# Substitutions in a nanobody against a bacterial DUF1349 protein

The target is a bacterial protein containing a DUF1349 domain. Its site combines several beta strands with neighboring loops, and the binder is a 119-residue nanobody.

Target sequence: MMLKKIPFAALIAAMCLPALASAQDPGNSVSIALPGISFTRSLNGAGENTKVSGSKLTLTSAAKRDNFRDPNGKLSNNTAPVLLAAVDNKKPFTLTARVTPTFLETYDAGALYIWVRDDLWLKMAMEMDERRRTRMVTVRTTGTSDDNNHEVISERGVHMKISSDTQTVGFYFSLDNQTWQLIRLFRNEYPEKIWLGVSAQSPLGNGTSATFEDVSLTQTSVADFRLGK

Starting nanobody: QLQLVESGGGLVQPGGSLRLSCEASGSVFDIFATAWYRQAPGKQRELVAWILSDGTLGYADSVKGRFTISRDNAKNTVYLQMNSLRPEDTAIYYCAADILTDKEGTFHWGKGTPVTVSS

Backbone model:
């Protein structure tokens, strides 16, 4: 996960046409619709590695794929497949999904994302750690990545929630989709247009997949950021 | 009480082929994922190929195009067809399965089947 450099992508197109709003969007265009969300952007081949069956989405990661910007400045890696949906950050939002990764190697994970740009993004992952235990992991990247390891979880699938009331962002997980555990609470200081999405990763492995069920993106927030409801 | 039994290993010349089988037996299980790993002498175990219950699959770069993983659900068996074998494919090959239960996944390993590629 932390061993690969991501080249800092300088905007060669600094002189390009500012009237092309779609040219500012991340990745490539895609059209993948589920009942509760429509993904319109694809990072790192995510669109080509997606299977949809009803409300269930399975995203496959190739070998050696990750997003991580090492705090020591020596490794920056933006190679993980991510599917993204546009969000108006002037309004509240809530993304929920049941996330079930396949854990074949260390750091295999399924994740939810907030994405702004290559050096500004957050993930909340169900991830196999360096001792081959599965756990919630969050990464907040502002230039470099701030990793946080949370509870070890023996369930293979977890419900995840990202919610914002425009001022605050909360990250939550639940084992029963009823009681939500707050795992991060922080200020929403992101631009007016952002993306939320899903990802699978295999940073050290030879590929894996993650399944996302009941994915729902709404422009509403939880009422209580401590309880996540 | 899932048991995984690998078979089909042996000695083969470079360029040859082998077909490994991983047969699951014991109590009826909902297998979520089946994978082949290999371990060469003095090296760490590495993932070679994997297949999910819905047919999603993948391969290590070192075997892509030469190995094919497949599944026969009626026989509870996963196969690894290994073509164009090279000396560096020499290893003990292990089948592993990840089983969905109401409580937690359990990763089960077979005992392994040795493969030697030697001229």

Residues are numbered sequentially along each chain, not by an antibody scheme. All structures and outcomes here are computed predictions, unverified by measurement. Each candidate makes substitutions in the incumbent, the best binder so far, beginning with the starting nanobody.

1. In the Ala35Met and Asp98Trp variant, predicted recognition of the target is far poorer than in the incumbent. Ala35 in CDR1 grazes target Leu104, and Asp98 in CDR3 forms a salt bridge with target Arg156. Both replacements are bulkier and may crowd the interface, but no reliable pose emerges to confirm this.

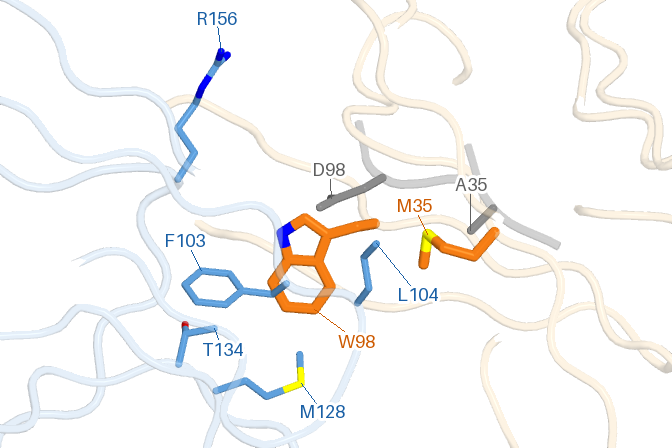
Ala35Met and Asp98Trp near target Phe103, Leu104 and Arg156, with old side chains gray, new ones orange and target residues blue. The close-ups each come from a single predicted structure, whose polar contacts are dashed; the text goes by what most predictions agree on, which may be fewer bonds.

2. For Thr56Glu with Leu100Glu, the computed result is a large loss in binding. Thr56 in CDR2 brushes target Lys51, Thr58 and Thr60, while Leu100 in CDR3 skims target Arg156. The candidate cannot be placed confidently, so the nearby positive charges seem insufficient to accommodate these glutamates.

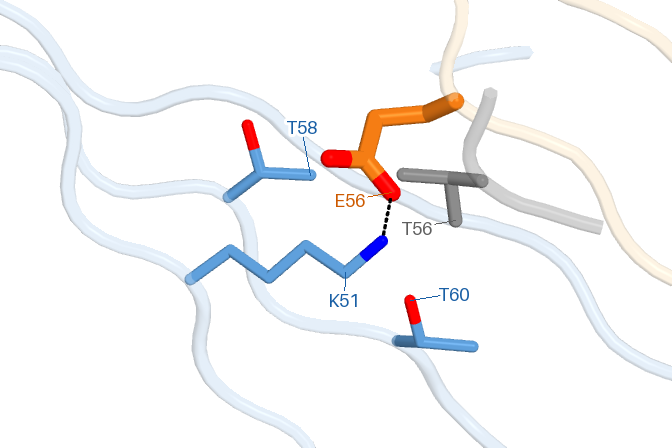
Thr56Glu beside target Lys51, Thr58 and Thr60.

3. On this prediction, Thr56Ile and Asp98Gln would make binding much stronger. Ile56 rests against target Lys51 and Thr58, whose side-chain carbons plausibly suit a nonpolar partner. Gln98 trades the salt bridge for a hydrogen bond to the backbone of target Phe103. Further along CDR3, Lys103 now meets target Ser154, and Glu104 meets target Phe103 and Thr134. The substitutions share the credit, and both carry forward.

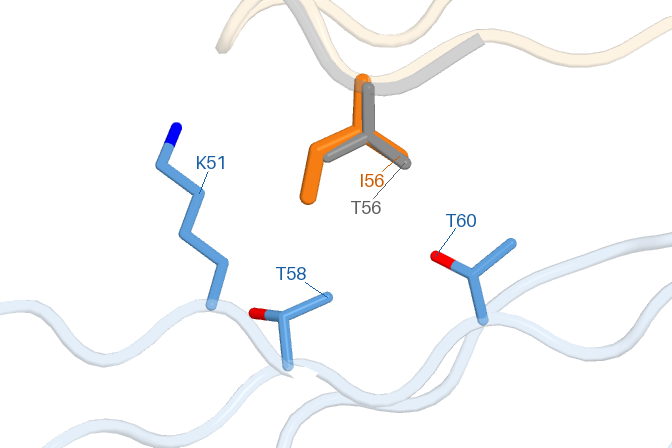
Thr56Ile beside target Lys51, Thr58 and Thr60.

4. With Ile99Ser in place, the binder is predicted to underperform the incumbent. Neither residue at this CDR3 position touches the target steadily, yet binder Trp50 loses its hydrogen bond to the backbone of target Gly207. Isoleucine may help by supporting the loop's shape.

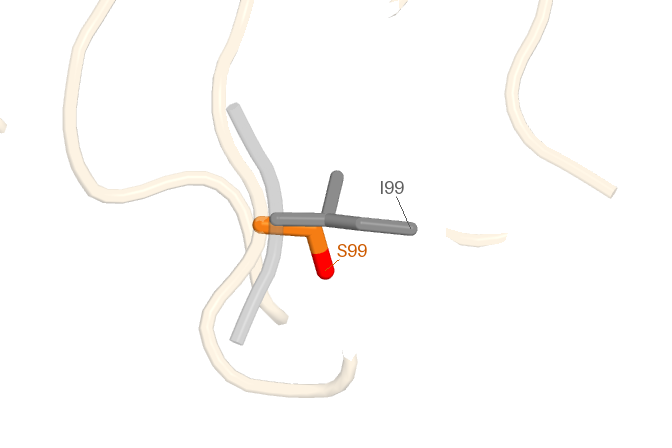
Ile99Ser, with no target residue close enough to draw.

5. For modelled binding, Phe32Gln with Ile56Asp is highly detrimental. In the incumbent, Phe32 in CDR1 lies against target Arg156, and Ile56 against target Lys51 and Thr58. The candidate has no dependable pose. Together with candidate 2, this suggests that an acid suits position 56 poorly, though neither isolates it.

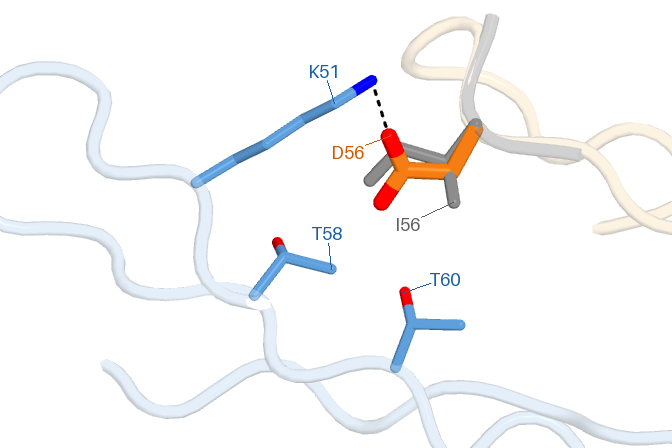
Ile56Asp beside target Lys51, Thr58 and Thr60.

6. The binder receives Asp30Ser, and the expected outcome is a steep decline in binding. This CDR1 position has no lasting target contact before or after. Elsewhere, binder Trp50, Leu52 and Glu104 lose interactions with target Gly207, Thr102 and Phe103, respectively. The aspartate may help organize the binding loops.

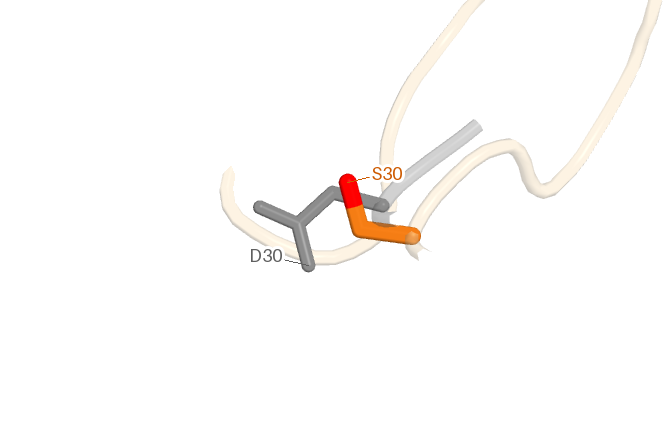
Asp30Ser, with no target residue within drawing range.

7. In the Gln98Thr and Gly105Tyr variant, predicted recognition is far poorer. Thr98 keeps the bond to target Phe103 and touches target Leu104. Where Gly105 in CDR3 only grazes target Met128 and Thr134, tyrosine presses against these and target Phe103 and Arg132, bonding backbone to backbone with the last. However, the pose shifts, and framework Tyr37 and Leu47 lose hydrogen bonds to target Leu104 and Asn206. The added packing apparently cannot compensate.

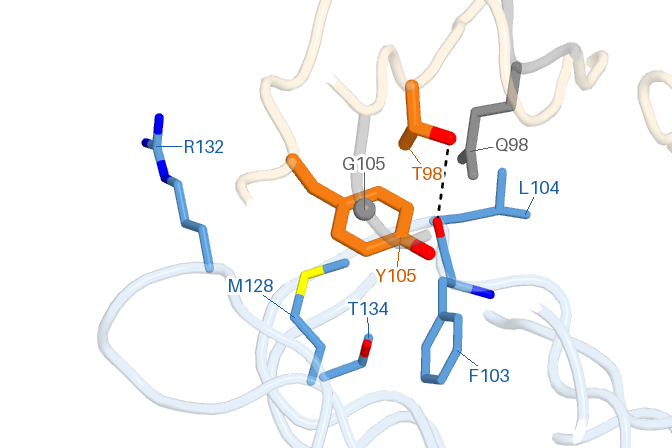
Gln98Thr and Gly105Tyr among target Phe103, Leu104, Met128, Arg132 and Thr134.

8. For Phe32Thr with Gly105Arg, the computed result is a large loss relative to the incumbent. Arg105 reaches target Phe103 and Arg156 and hydrogen-bonds along the target backbone from Ser154 to Arg156. But Thr32 gives up the ring's contact with target Arg156, and binder Trp50 and Gln98 lose bonds to target Gly207 and Phe103. Again, a large residue at 105 may displace established contacts.

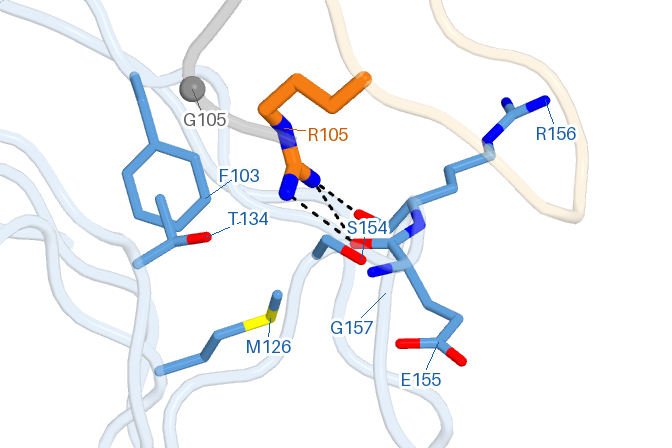
Gly105Arg near target Phe103, Ser154, Glu155 and Arg156, with the old binder laid onto the new pose.

9. On this prediction, Lys103Asn and Glu104Lys would make binding much weaker. Binder Glu104 nestles among target Phe103, Thr134, Ser154 and Arg156, with a backbone bond to Ser154 and a salt bridge to Arg156. Lysine only skims those last two, perhaps repelled by the arginine. Binder Asn103 also retains little contact with target Ser154.

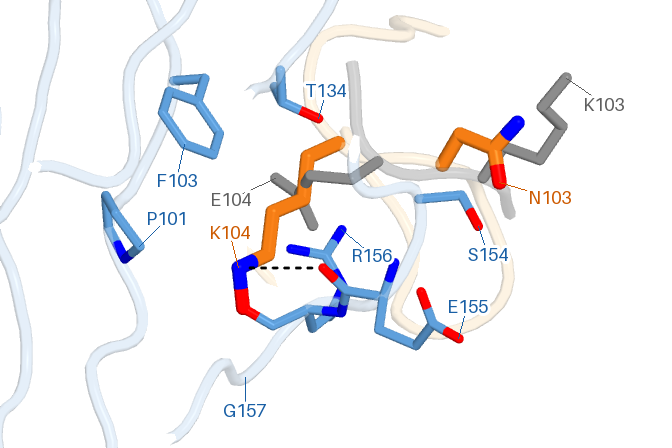
Lys103Asn and Glu104Lys near target Phe103, Thr134, Ser154 and Arg156.

10. With Phe32Gly and Glu104Tyr in place, the modelled binder underperforms the incumbent. Gly32 has no side chain to lay against target Arg156. Tyr104 touches target Arg133, Val152 and Ser154 but leaves target Phe103, Thr134 and Arg156, suggesting that its ring is too large for the glutamate's niche.

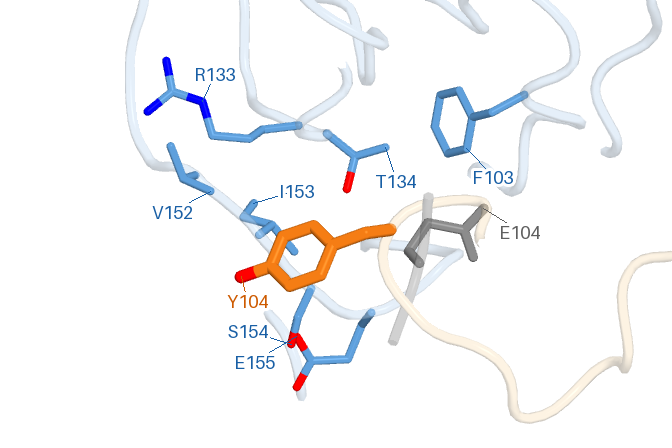
Glu104Tyr near target Phe103, Arg133, Thr134, Val152 and Ser154.

11. For predicted binding, Asp30Ser with Thr106Val is strongly detrimental. Neither position engages the target steadily in either form, but binder Trp50 loses hydrogen bonds to the backbone of target Asn206 and Gly207. Asp30Ser is already costly alone, so the effect of Thr106Val in CDR3 remains unclear.

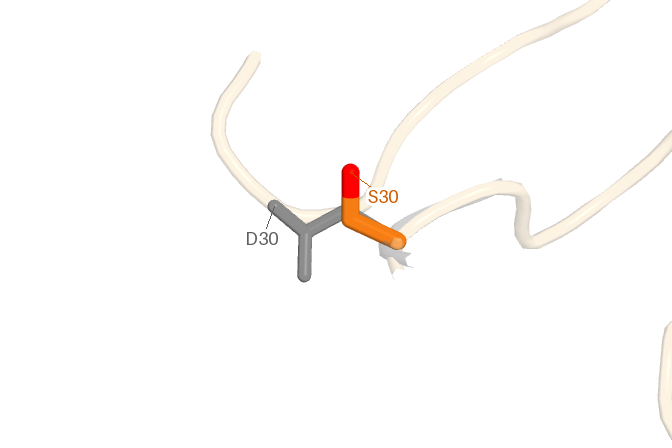
Asp30Ser, with no target residue near enough to appear.

12. The binder receives Ala33Val and Tyr59Lys, and the expected outcome is improved binding. In CDR1, valine's extra methyl groups turn a glancing touch on target Thr102 into packing. Position 59 in CDR2 only brushes target Asn206 either way. Binder Phe32 gains contact with target Thr102, binder Asp54 a salt bridge to target Lys56, and binder Ile99 a backbone bond to target Arg156, although binder Trp50 loses its bonds to target Asn206 and Gly207. Neither substitution is tested alone, and both join the incumbent.

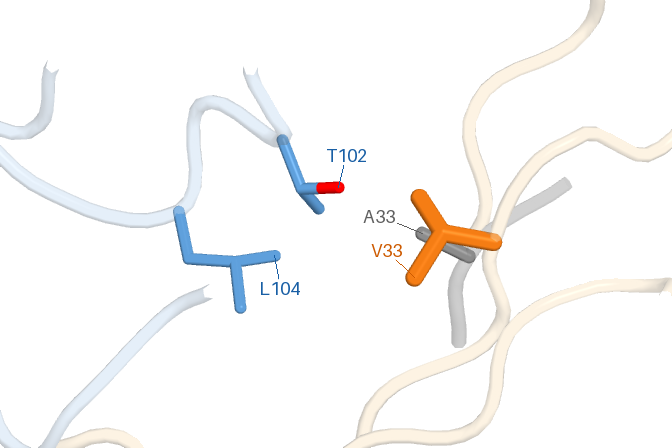
Ala33Val beside target Thr102 and Leu104.

13. In the Glu104Pro variant, predicted recognition is improved over the incumbent. Proline surrenders the salt bridge to target Arg156 and the backbone bond to target Ser154, yet stays against both, keeps target Phe103 and Thr134, and adds target Glu155. Binder Val33 also reaches target Leu104. A compact ring that stiffens CDR3 may be worth more here than charge. Pro104 carries forward.

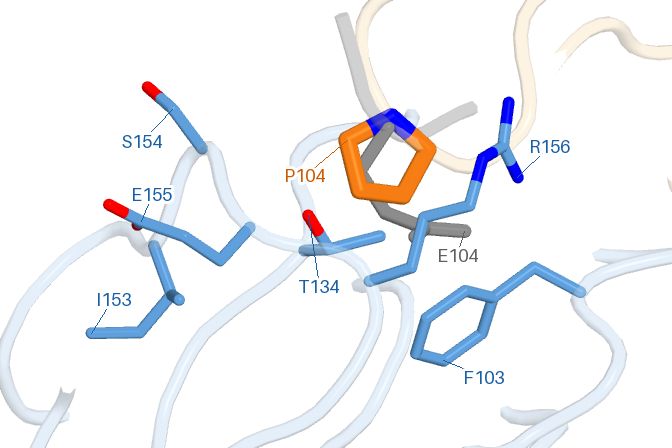
Glu104Pro among target Phe103, Thr134, Ser154, Glu155 and Arg156.

14. For Phe32Glu with Phe107Met, computed binding is roughly at parity with the incumbent. Glu32 loses the ring's contacts with target Thr100 and Thr102 but forms a salt bridge with target Arg156, possibly an even trade. Met107 in CDR3 covers target Leu104 as phenylalanine does. The incumbent stays.

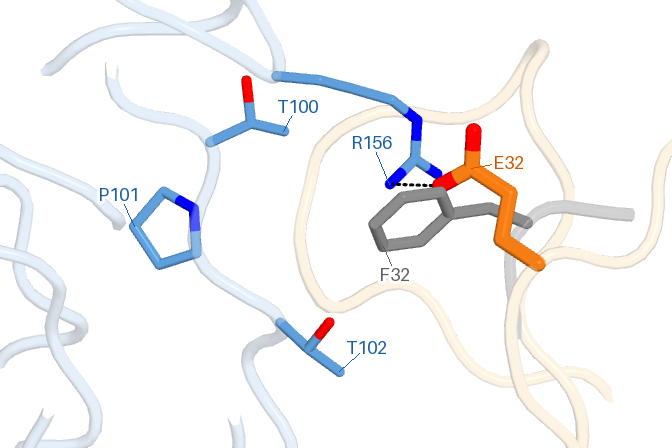
Phe32Glu near target Thr100, Thr102 and Arg156.

15. On this prediction, Ile56Asn would leave binding about the same. Asparagine keeps the contact with target Thr58 and adds a hydrogen bond to it, while binder Trp50 gains one to target Ser209. A neutral polar side chain thus seems acceptable here, but the incumbent retains Ile56.

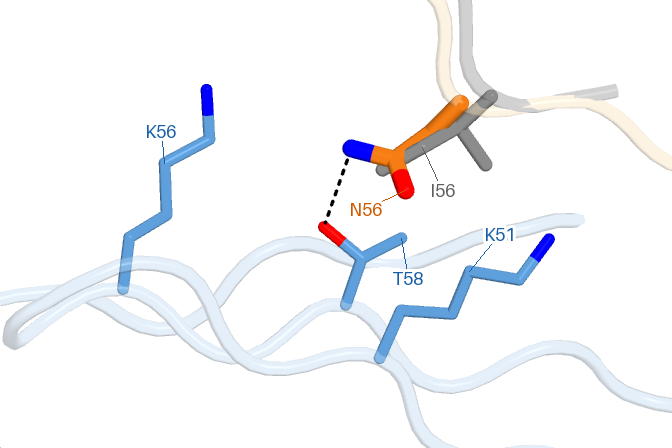
Ile56Asn beside target Lys51, Lys56 and Thr58.

16. With Leu52Pro and Phe107Tyr in place, the binder is predicted to underperform the incumbent. Pro52 in CDR2 loses leucine's contact with target Thr102. Tyr107 merely grazes target Leu104 and Arg132, whereas phenylalanine sits firmly against that leucine. The lost nonpolar packing seems to outweigh new hydrogen bonds elsewhere.

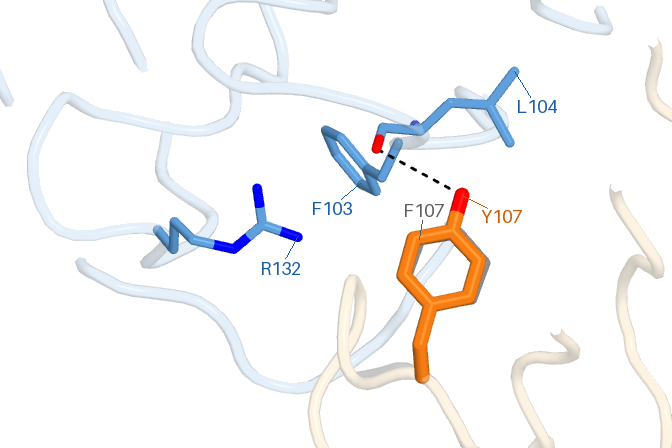
Phe107Tyr near target Phe103, Leu104 and Arg132.

17. For modelled binding, Trp50Ser with Ile99Gln is detrimental. Trp50 in CDR2 spans target Thr60, Leu104 and Thr208, while serine scarcely reaches the leucine. Gln99 preserves the backbone bond to target Arg156, but binder Phe32 and Leu52 lose contacts. Removing the broad ring is a plausible cause, though position 99 is also sensitive in candidate 4.

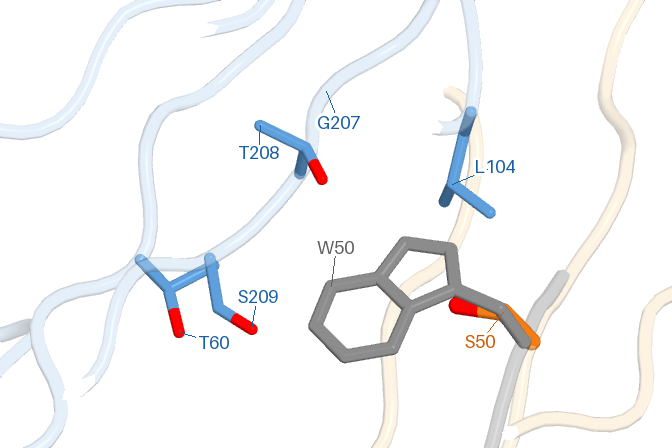
Trp50Ser near target Thr60, Leu104 and Thr208.

The best design overall is candidate 13, carrying Ala33Val, Thr56Ile, Tyr59Lys, Asp98Gln and Glu104Pro. Its interface is modelled with confidence, and it is predicted to bind far better than the starting nanobody.

Final nanobody: QLQLVESGGGLVQPGGSLRLSCEASGSVFDIFVTAWYRQAPGKQRELVAWILSDGILGKADSVKGRFTISRDNAKNTVYLQMNSLRPEDTAIYYCAAQILTDKPGTFHWGKGTPVTVSS

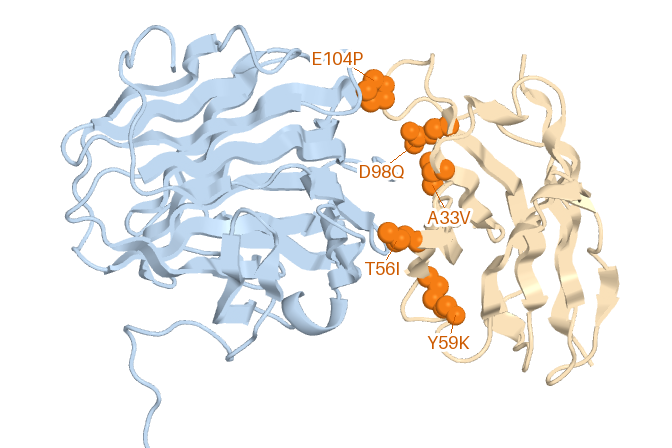
The whole final complex, with the target pale blue, the binder pale orange and side chains that differ from the start as orange spheres.

The predictions favor mostly nonpolar cover for the target loop from Thr102 to Leu104, supplied by binder Phe32, Val33, Trp50, Leu52 and Phe107. Binder Tyr37 and Gln98 hydrogen-bond to that loop's backbone, and compact binder Pro104 fits between target Phe103 and the loop bearing Arg156. Around this center, binder Leu47 holds target Asn206, binder Asp54 pairs with target Lys56, and an uncharged isoleucine or asparagine at binder position 56 meets target Thr58. The binder also tolerates Glu32 and Met107 together.

The predictions further favor keeping binder Asp30 and Ile99, which matter even without steady target contact. On the less certain evidence of paired substitutions, they argue against acids at binder position 56, added bulk at 35 and 98 together, lysine or tyrosine at 104, large side chains at 105, and giving up the packing at 50, 52 and 107.